# Minibinder design against an Arenimonas Hsp90 ATPase activator homologue

The target was the Activator of Hsp90 ATPase homologue 1/2-like C-terminal domain-containing protein from Arenimonas.

Target sequence: MSATAAPPAREGQDELIIVRDFRAPRALVFRAWTDASMLPRWFCPEGCDLPFQRFDPRVGGSYRVCLRGRESGTEWWMQGEFLAIEPNERIVFTHVWDDVARRPDQDSVVTVTFSDTQGGTRMHFHQQRFASEFERDDHRGGWNSCFNRLEALVRH

Starting binder: SVVDMVRRLSPSQAEELAEIIRKNVPKDKRDDAAEFFRKIYKKAKNSDDDKEIGKLLKELRKEFEVTGPFLQMLRQVLRKNQ

A model of the two together, with the target as the first chain:
Amino acid sequence: MSATAAPPAREGQDELIIVRDFRAPRALVFRAWTDASMLPRWFCPEGCDLPFQRFDPRVGGSYRVCLRGRESGTEWWMQGEFLAIEPNERIVFTHVWDDVARRPDQDSVVTVTFSDTQGGTRMHFHQQRFASEFERDDHRGGWNSCFNRLEALVRH
Amino acid sequence: SVVDMVRRLSPSQAEELAEIIRKNVPKDKRDDAAEFFRKIYKKAKNSDDDKEIGKLLKELRKEFEVTGPFLQMLRQVLRKNQ
């Protein structure tokens, strides 16, 4: 008897769930998350660029990136550590903005999973441990904007 | 809370944040976005209706298509020079 997958948790006040379908192979969508050369093309919202990255995508590795408003020059720095990397299936990493004085065990945690669909790939994005509902909502638009760019990047 | 953080802004810090917001919205929305934030700041200084003020801050983000995380803009201003 096969175990059935639990349904996705409903979005609480301190967590963000985004589900996106891509017309692209699962390996390509996964590679976009783990290939440093691809990050500047999608890992920033519309209106921003990614002028700096340090990116070591392996368990125990870390990342640090700068998001820059293309017209304003305003910089936002974020960083974290990779907790799990399961090829083509799952990535887990911590996420904190550079100007937040928080302990690492209080950083938000992102879990991204990838599954096949008839037309390509379903990506399930889950970020949890936000300090407030406002902080959670502050991230929804930015991530969705990044994922619009990811869709354009991997399309075909 | 984000509303408490806005209340802690000095008048000069509030103007600095208004300018950051202005620079990070579409050009045709810049003056309106900055003025919308200034009204929120004035209301935050003169009211303890945190729920309404929080709603206005959410509306600012959506209505004016603010690029970048608002909380980070706010933290950057508060951390600077207190």
């Amino acid at each position: 008897m096969s175990a059935t997958a639990a349904p996705p948790a409903r979005e609480g006040q301190d967590e963000l769930i985004i589900v996106r379908d891509f017309r692209a192979p699962r390996a390509l969508v996964f590679r976009a998350w783990t290939d440093a050369s691809m990050l500047p093309r999608w890992f920033c919202p519309e209106g921003c660029d990614l002028p700096f990255q340090r990116f070591d995508p392996r368990v125990g590795g870390s990342y640090r990136v700068c998001l820059r408003g293309r017209e304003s020059g305003t910089e936002w720095w974020m960083q974290g550590e990779f907790l799990a990397i399961e090829p083509n299936e799952r990535i887990v990493f911590t996420h904190v903005w550079d100007d937040v004085a928080r302990r690492p065990d209080q950083d938000s945690v992102v879990t991204v999973t990838f599954s096949d669909t008839q037309g390509g790939t379903r990506m399930h994005f889950h970020q949890q441990r936000f300090a407030s509902e406002f902080e959670r909502d502050d991230h929804r638009g930015g991530w969705n904007s990044c994922f619009n760019r990811l869709e354009a990047l991997v399309r075909h | 809370s984000v509303v408490d953080m806005v209340r802690r802004l000095s008048p000069s810090q509030a103007e600095e944040l208004a300018e950051i917001i202005r620079k990070n919205v579409p050009k045709d929305k810049r003056d309106d976005a900055a003025e919308f934030f200034r009204k929120i700041y004035k209301k935050a200084k003169n009211s303890d209706d945190d729920k309404e003020i929080g709603k206005l801050l959410k509306e600012l983000r959506k209505e004016f298509e603010v690029t970048g995380p608002f909380l980070q803009m706010l933290r950057q201003v508060l951390r600077k020079n207190q």

All structures and binding effects described here were computed, and none was measured.

## 1. Q72D and Q76E

Where Q72D and Q76E were made together, the binder's predicted affinity fell sharply. In binder helix 5, Q72 had rested against target W76 and W97, while Q76 had hydrogen-bonded to the backbone of target E75. The variant could not be placed reliably on the target. Added negative charge may have suited this acidic neighbourhood poorly, but neither substitution was isolated.

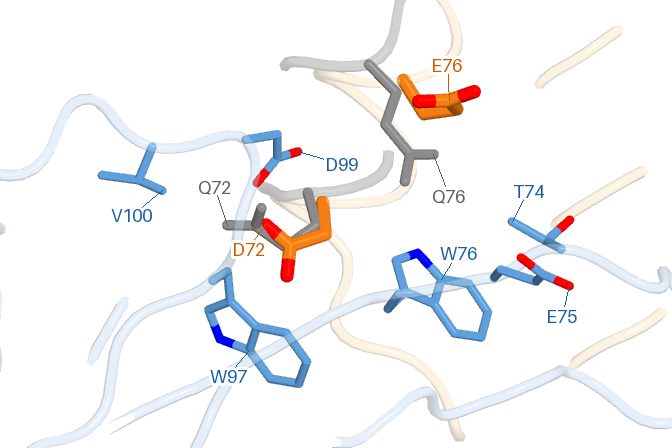
Q72D and Q76E with target E75, W76 and W97, showing old side chains in gray, new ones in orange and target residues in blue. Throughout, dashed lines are the polar contacts of just the one model drawn; some don't hold up in repeat predictions, and the text doesn't count them.

## 2. L57I and R61H

The pairing of L57I and R61H severely impaired predicted binding. Both original helix 4 residues had contacted target F134, and R61 had also formed a salt bridge with target D138. No dependable complex emerged, so the effects of the branched isoleucine and the shorter histidine could not be separated.

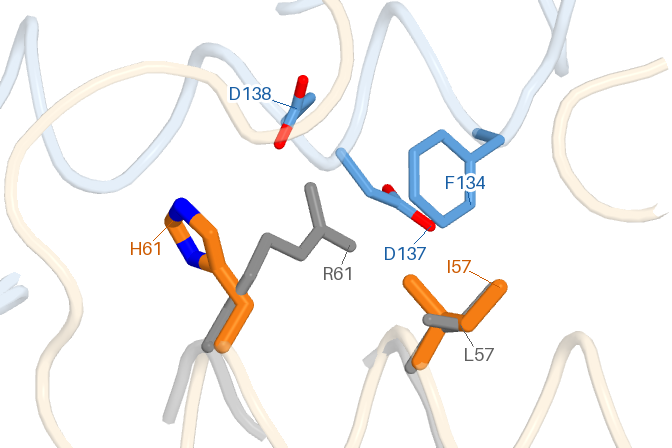
L57I and R61H with target F134, D137 and D138.

## 3. R75V and Q76E

Grafting R75V and Q76E onto the incumbent greatly loosened its modelled grip. Binder R75 had lain against target V100 and paired with target E135. Valine could not supply that charge, and glutamate at 76 added an acid near target E75. Either might have contributed, but the binding arrangement was too uncertain to tell.

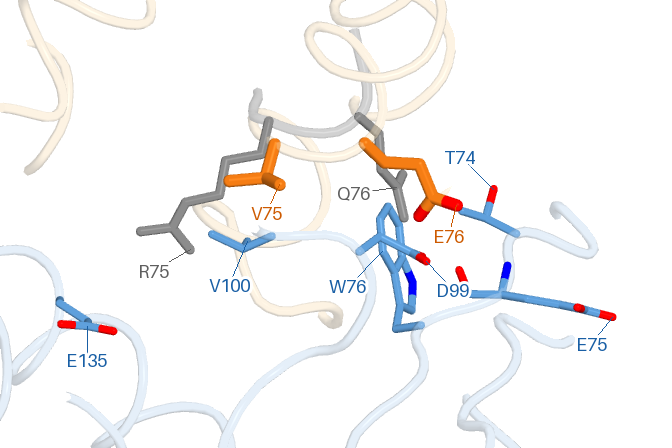
R75V and Q76E with target E75, V100 and E135.

## 4. Q76R

The Q76R variant, modelled in complex with the target, was seemingly a weaker binder. Arginine kept the hydrogen bond to the backbone of target E75 and added contact with target W76. These contacts did not explain the decline.

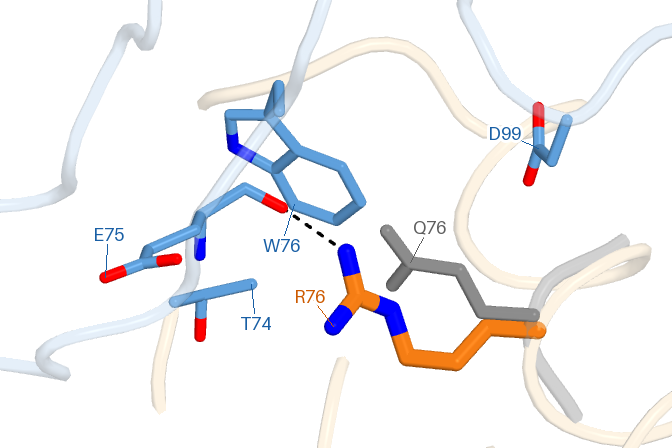
Q76R with target E75 and W76.

## 5. Q72K

With Q72K, predicted affinity dropped steeply. Lysine replaced the neutral glutamine beside target W76 and W97, and no trustworthy bound structure resulted. Although acidic target D99 was nearby, the cost of burying a charge against the tryptophans may have outweighed any attraction.

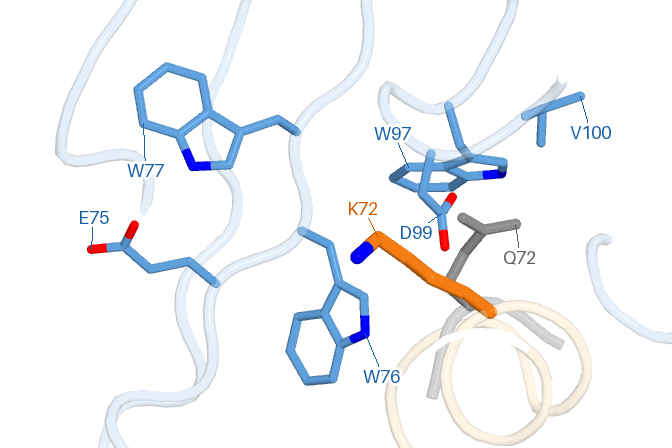
Q72K with target W76, W97 and D99.

## 6. Q72E

Q72E impaired computed binding to the target. Glutamate preserved the contacts with target W76 and W97 but brought a negative charge close to target D99. A new salt bridge from binder R79 to that aspartate evidently did not compensate. Together with the lysine result, this suggested that position 72 tolerated neither charge well.

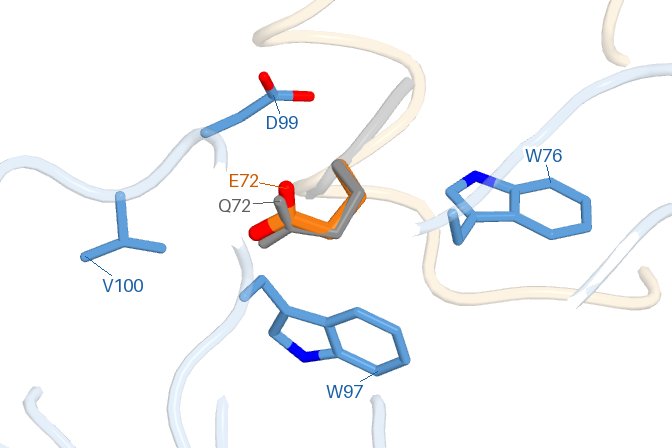
Q72E with target W76, W97 and D99.

## 7. K58R

Introducing K58R left the incumbent's predicted grip essentially unchanged. This helix 4 residue still leaned on target F134 but lost its salt bridge to target D137, which therefore appeared dispensable. The variant was not retained.

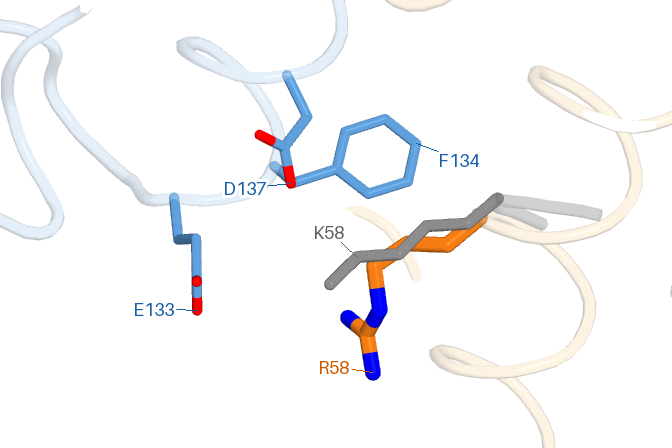
K58R with target E133, F134 and D137.

## 8. V2A

Modelled with the target, the V2A variant appeared to bind more weakly. The helix 1 residue still reached target F134, although alanine offered the ring less nonpolar surface, a plausible cause. Elsewhere, binder R75 lost its salt bridge with target E135.

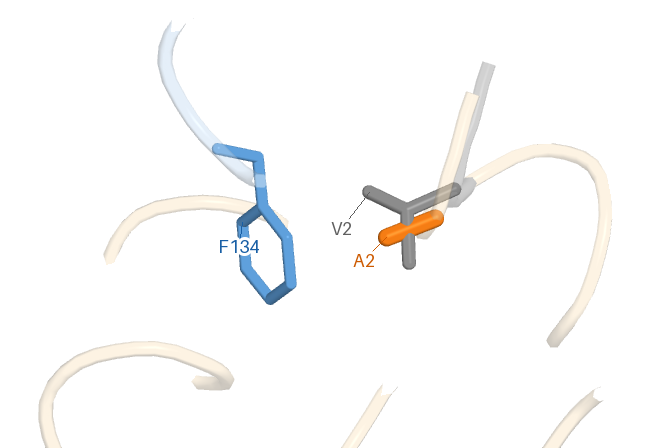
V2A with target F134.

## 9. R61L

Where R61L was made, predicted affinity climbed. Leucine gave up the salt bridge to target D138 while staying in contact with that residue and target F134. A compact nonpolar side chain probably suited the phenylalanine ring better than a charged one.

Binder K58 also gained a salt bridge to target E133, whereas binder R75 lost its bridge to target E135 and binder R79 lost contact with target D99. This variant became the incumbent.

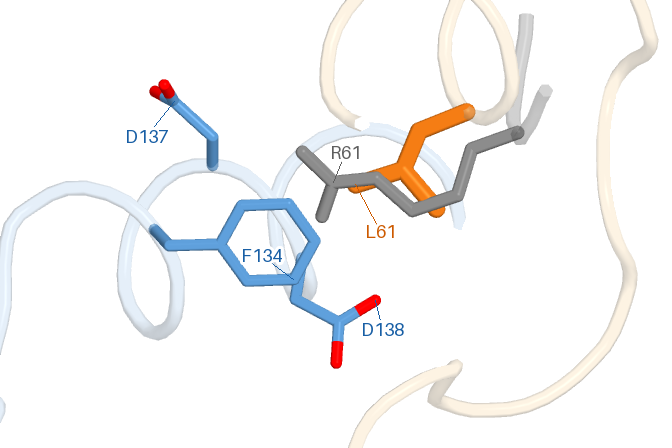
R61L with target F134 and D138.

## 10. R75Q

R75Q reduced predicted binding. In the new incumbent, R75 only grazed target D99, and glutamine similarly brushed target D99 and V100. Such marginal contacts explained little, though the positive charge may have helped at a distance.

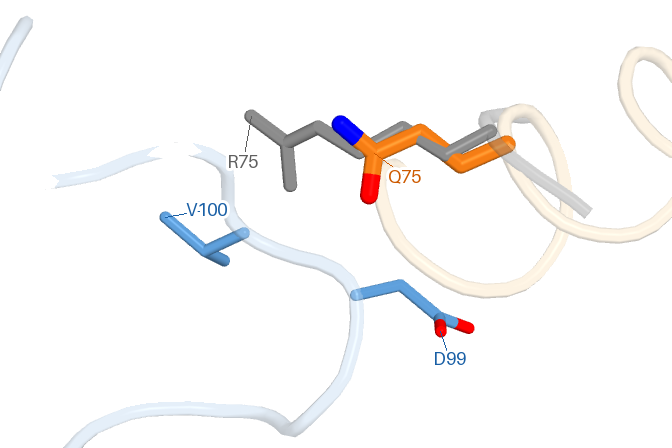
R75Q with target D99 and V100.

## 11. R75E

Placing R75E in the incumbent loosened its computed grip considerably. The glancing arginine contact gave way to a carboxylate near target D99, while binder R79 regained contact with that aspartate. Repulsion would account for charge reversal costing more than neutral glutamine had.

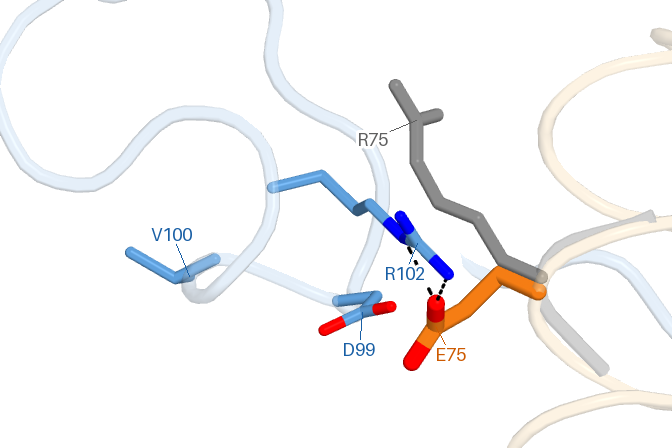
R75E with target D99 and V100.

## 12. L71F

The L71F variant was modelled as a much weaker binder. This helix 5 residue kept its backbone hydrogen bond to target D138 and its contact with target E135, but no longer met target F134. Binder L61 also lost contact with target D138. The larger, rigid ring probably did not fit where leucine had.

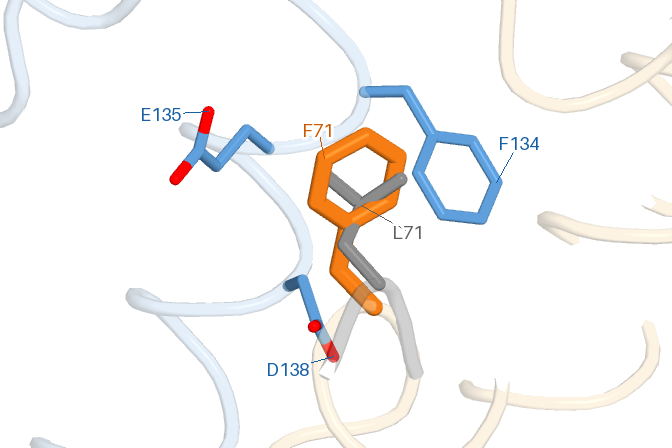
L71F with target F134, E135 and D138.

## 13. I20L and Q72L

With I20L and Q72L together, predicted affinity rose. Position 20, in binder helix 2, only skimmed target T74 before and after. Binder L72 kept the contacts with target W76 and W97 and added one with target D99. An uncharged, nonpolar side chain plausibly suited the tryptophans, but neither substitution was tested alone.

The gain came although binder N24 lost its hydrogen bond to target S72, and both it and binder P69 drew back from target W76. Both substitutions were carried forward.

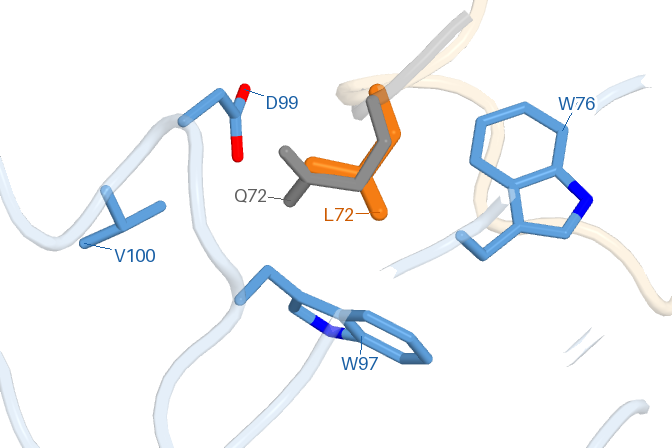
Q72L with target W76, W97 and D99.

## 14. E65G

E65G made little difference to predicted binding. Neither glutamate nor glycine at this binder loop position touched the target consistently. Binder K58 regained its salt bridge with target D137, to no evident benefit, and the incumbent stayed.

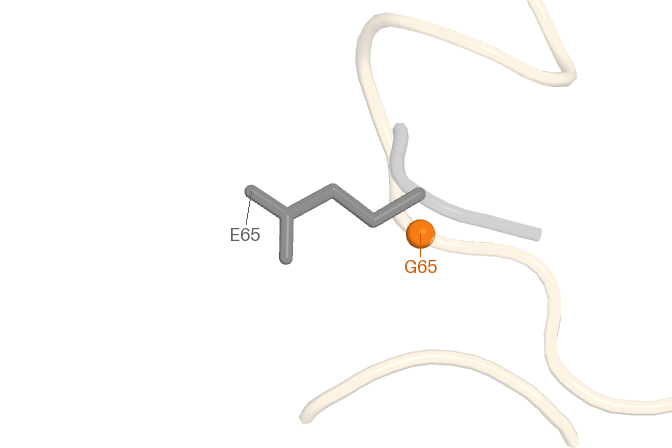
E65G, with no target residue close enough to be drawn.

## 15. R75G and R79Q

Grafting R75G and R79Q onto the incumbent weakened its modelled hold. Both helix 5 arginines had by now formed salt bridges with target D99, and neither replacement made a lasting contact. Other contacts appeared: binder K58 with target E133, binder P69 with target W76, and a hydrogen bond from binder Q76 to target D99. They apparently did not offset the lost charges, although glycine may also have destabilised the helix.

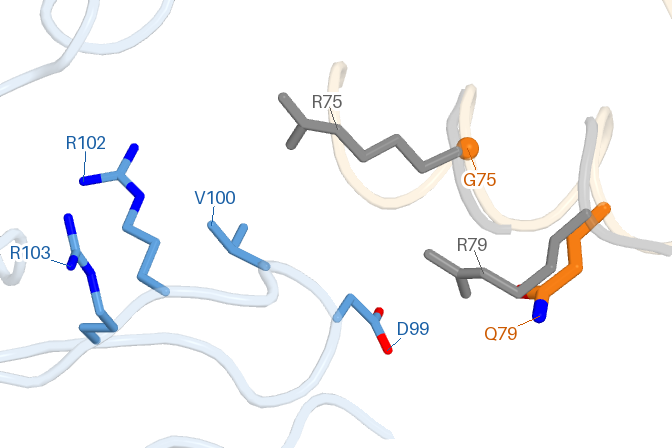
R75G and R79Q with target D99, V100, R102 and R103.

## 16. N24M

The N24M variant, modelled on the target, was seemingly a stronger binder. The helix 2 asparagine had only grazed target W76, whereas methionine settled against both that ring and target C48. Its longer, flexible, nonpolar side chain probably filled the space better. Binder Q76 also recovered its hydrogen bond to the backbone of target E75. The substitution was kept.

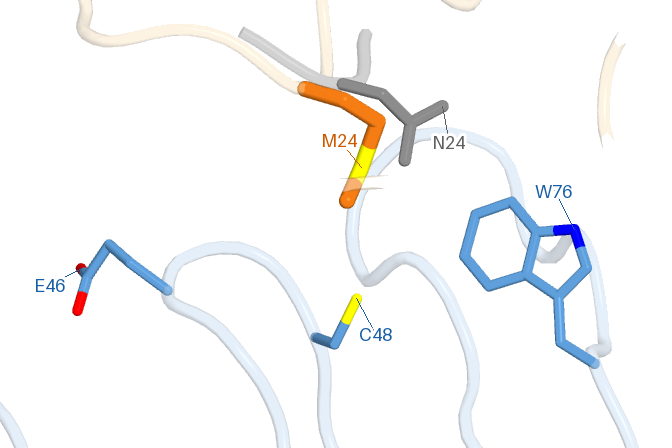
N24M with target C48 and W76.

## Final design

The best design carried I20L, N24M, R61L and Q72L. It was predicted to bind far better than the starting binder, with a confidently modelled interface.

Final binder: SVVDMVRRLSPSQAEELAELIRKMVPKDKRDDAAEFFRKIYKKAKNSDDDKEIGKLLKELLKEFEVTGPFLLMLRQVLRKNQ

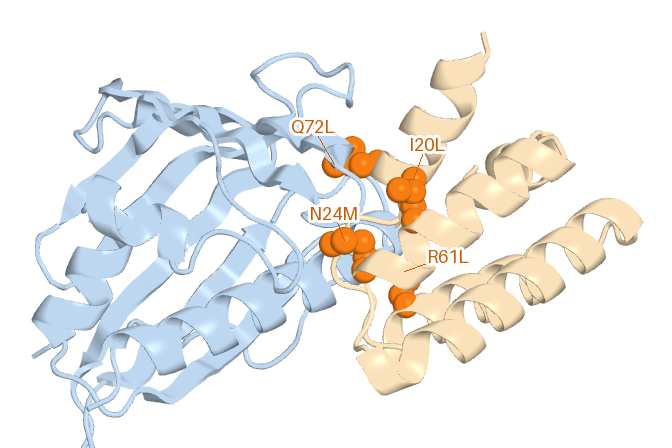
The final complex, with the target in pale blue, the binder in pale orange and the side chains that differ from the start as orange spheres.

## What the target wants from a binder

The predictions favored nonpolar cover over two aromatic patches. Target F134 was surrounded by binder V2, L57, K58, L61, F70 and L71. Leucine was preferred to arginine at 61 and to phenylalanine at 71, and valine to alanine at 2. Target W76 and W97 were covered between them by binder M24, P69, L72 and M73. Methionine helped at 24 on its own, while leucine at 72 was supported only alongside I20L.

Polar contacts completed the modelled interface. The backbones of binder F70 and L71 hydrogen-bonded to target D138, and binder R30 and K58 paired with target E71 and E133, respectively. Glutamine was favored at binder position 76, where it bonded to target E75 and W76. Arginine was favored at 75, near target D99, even though its contacts came and went.

The computed results argued against either charge at binder position 72, an acid at 75, extra bulk at 71, and removing the arginines at 75 and 79 together.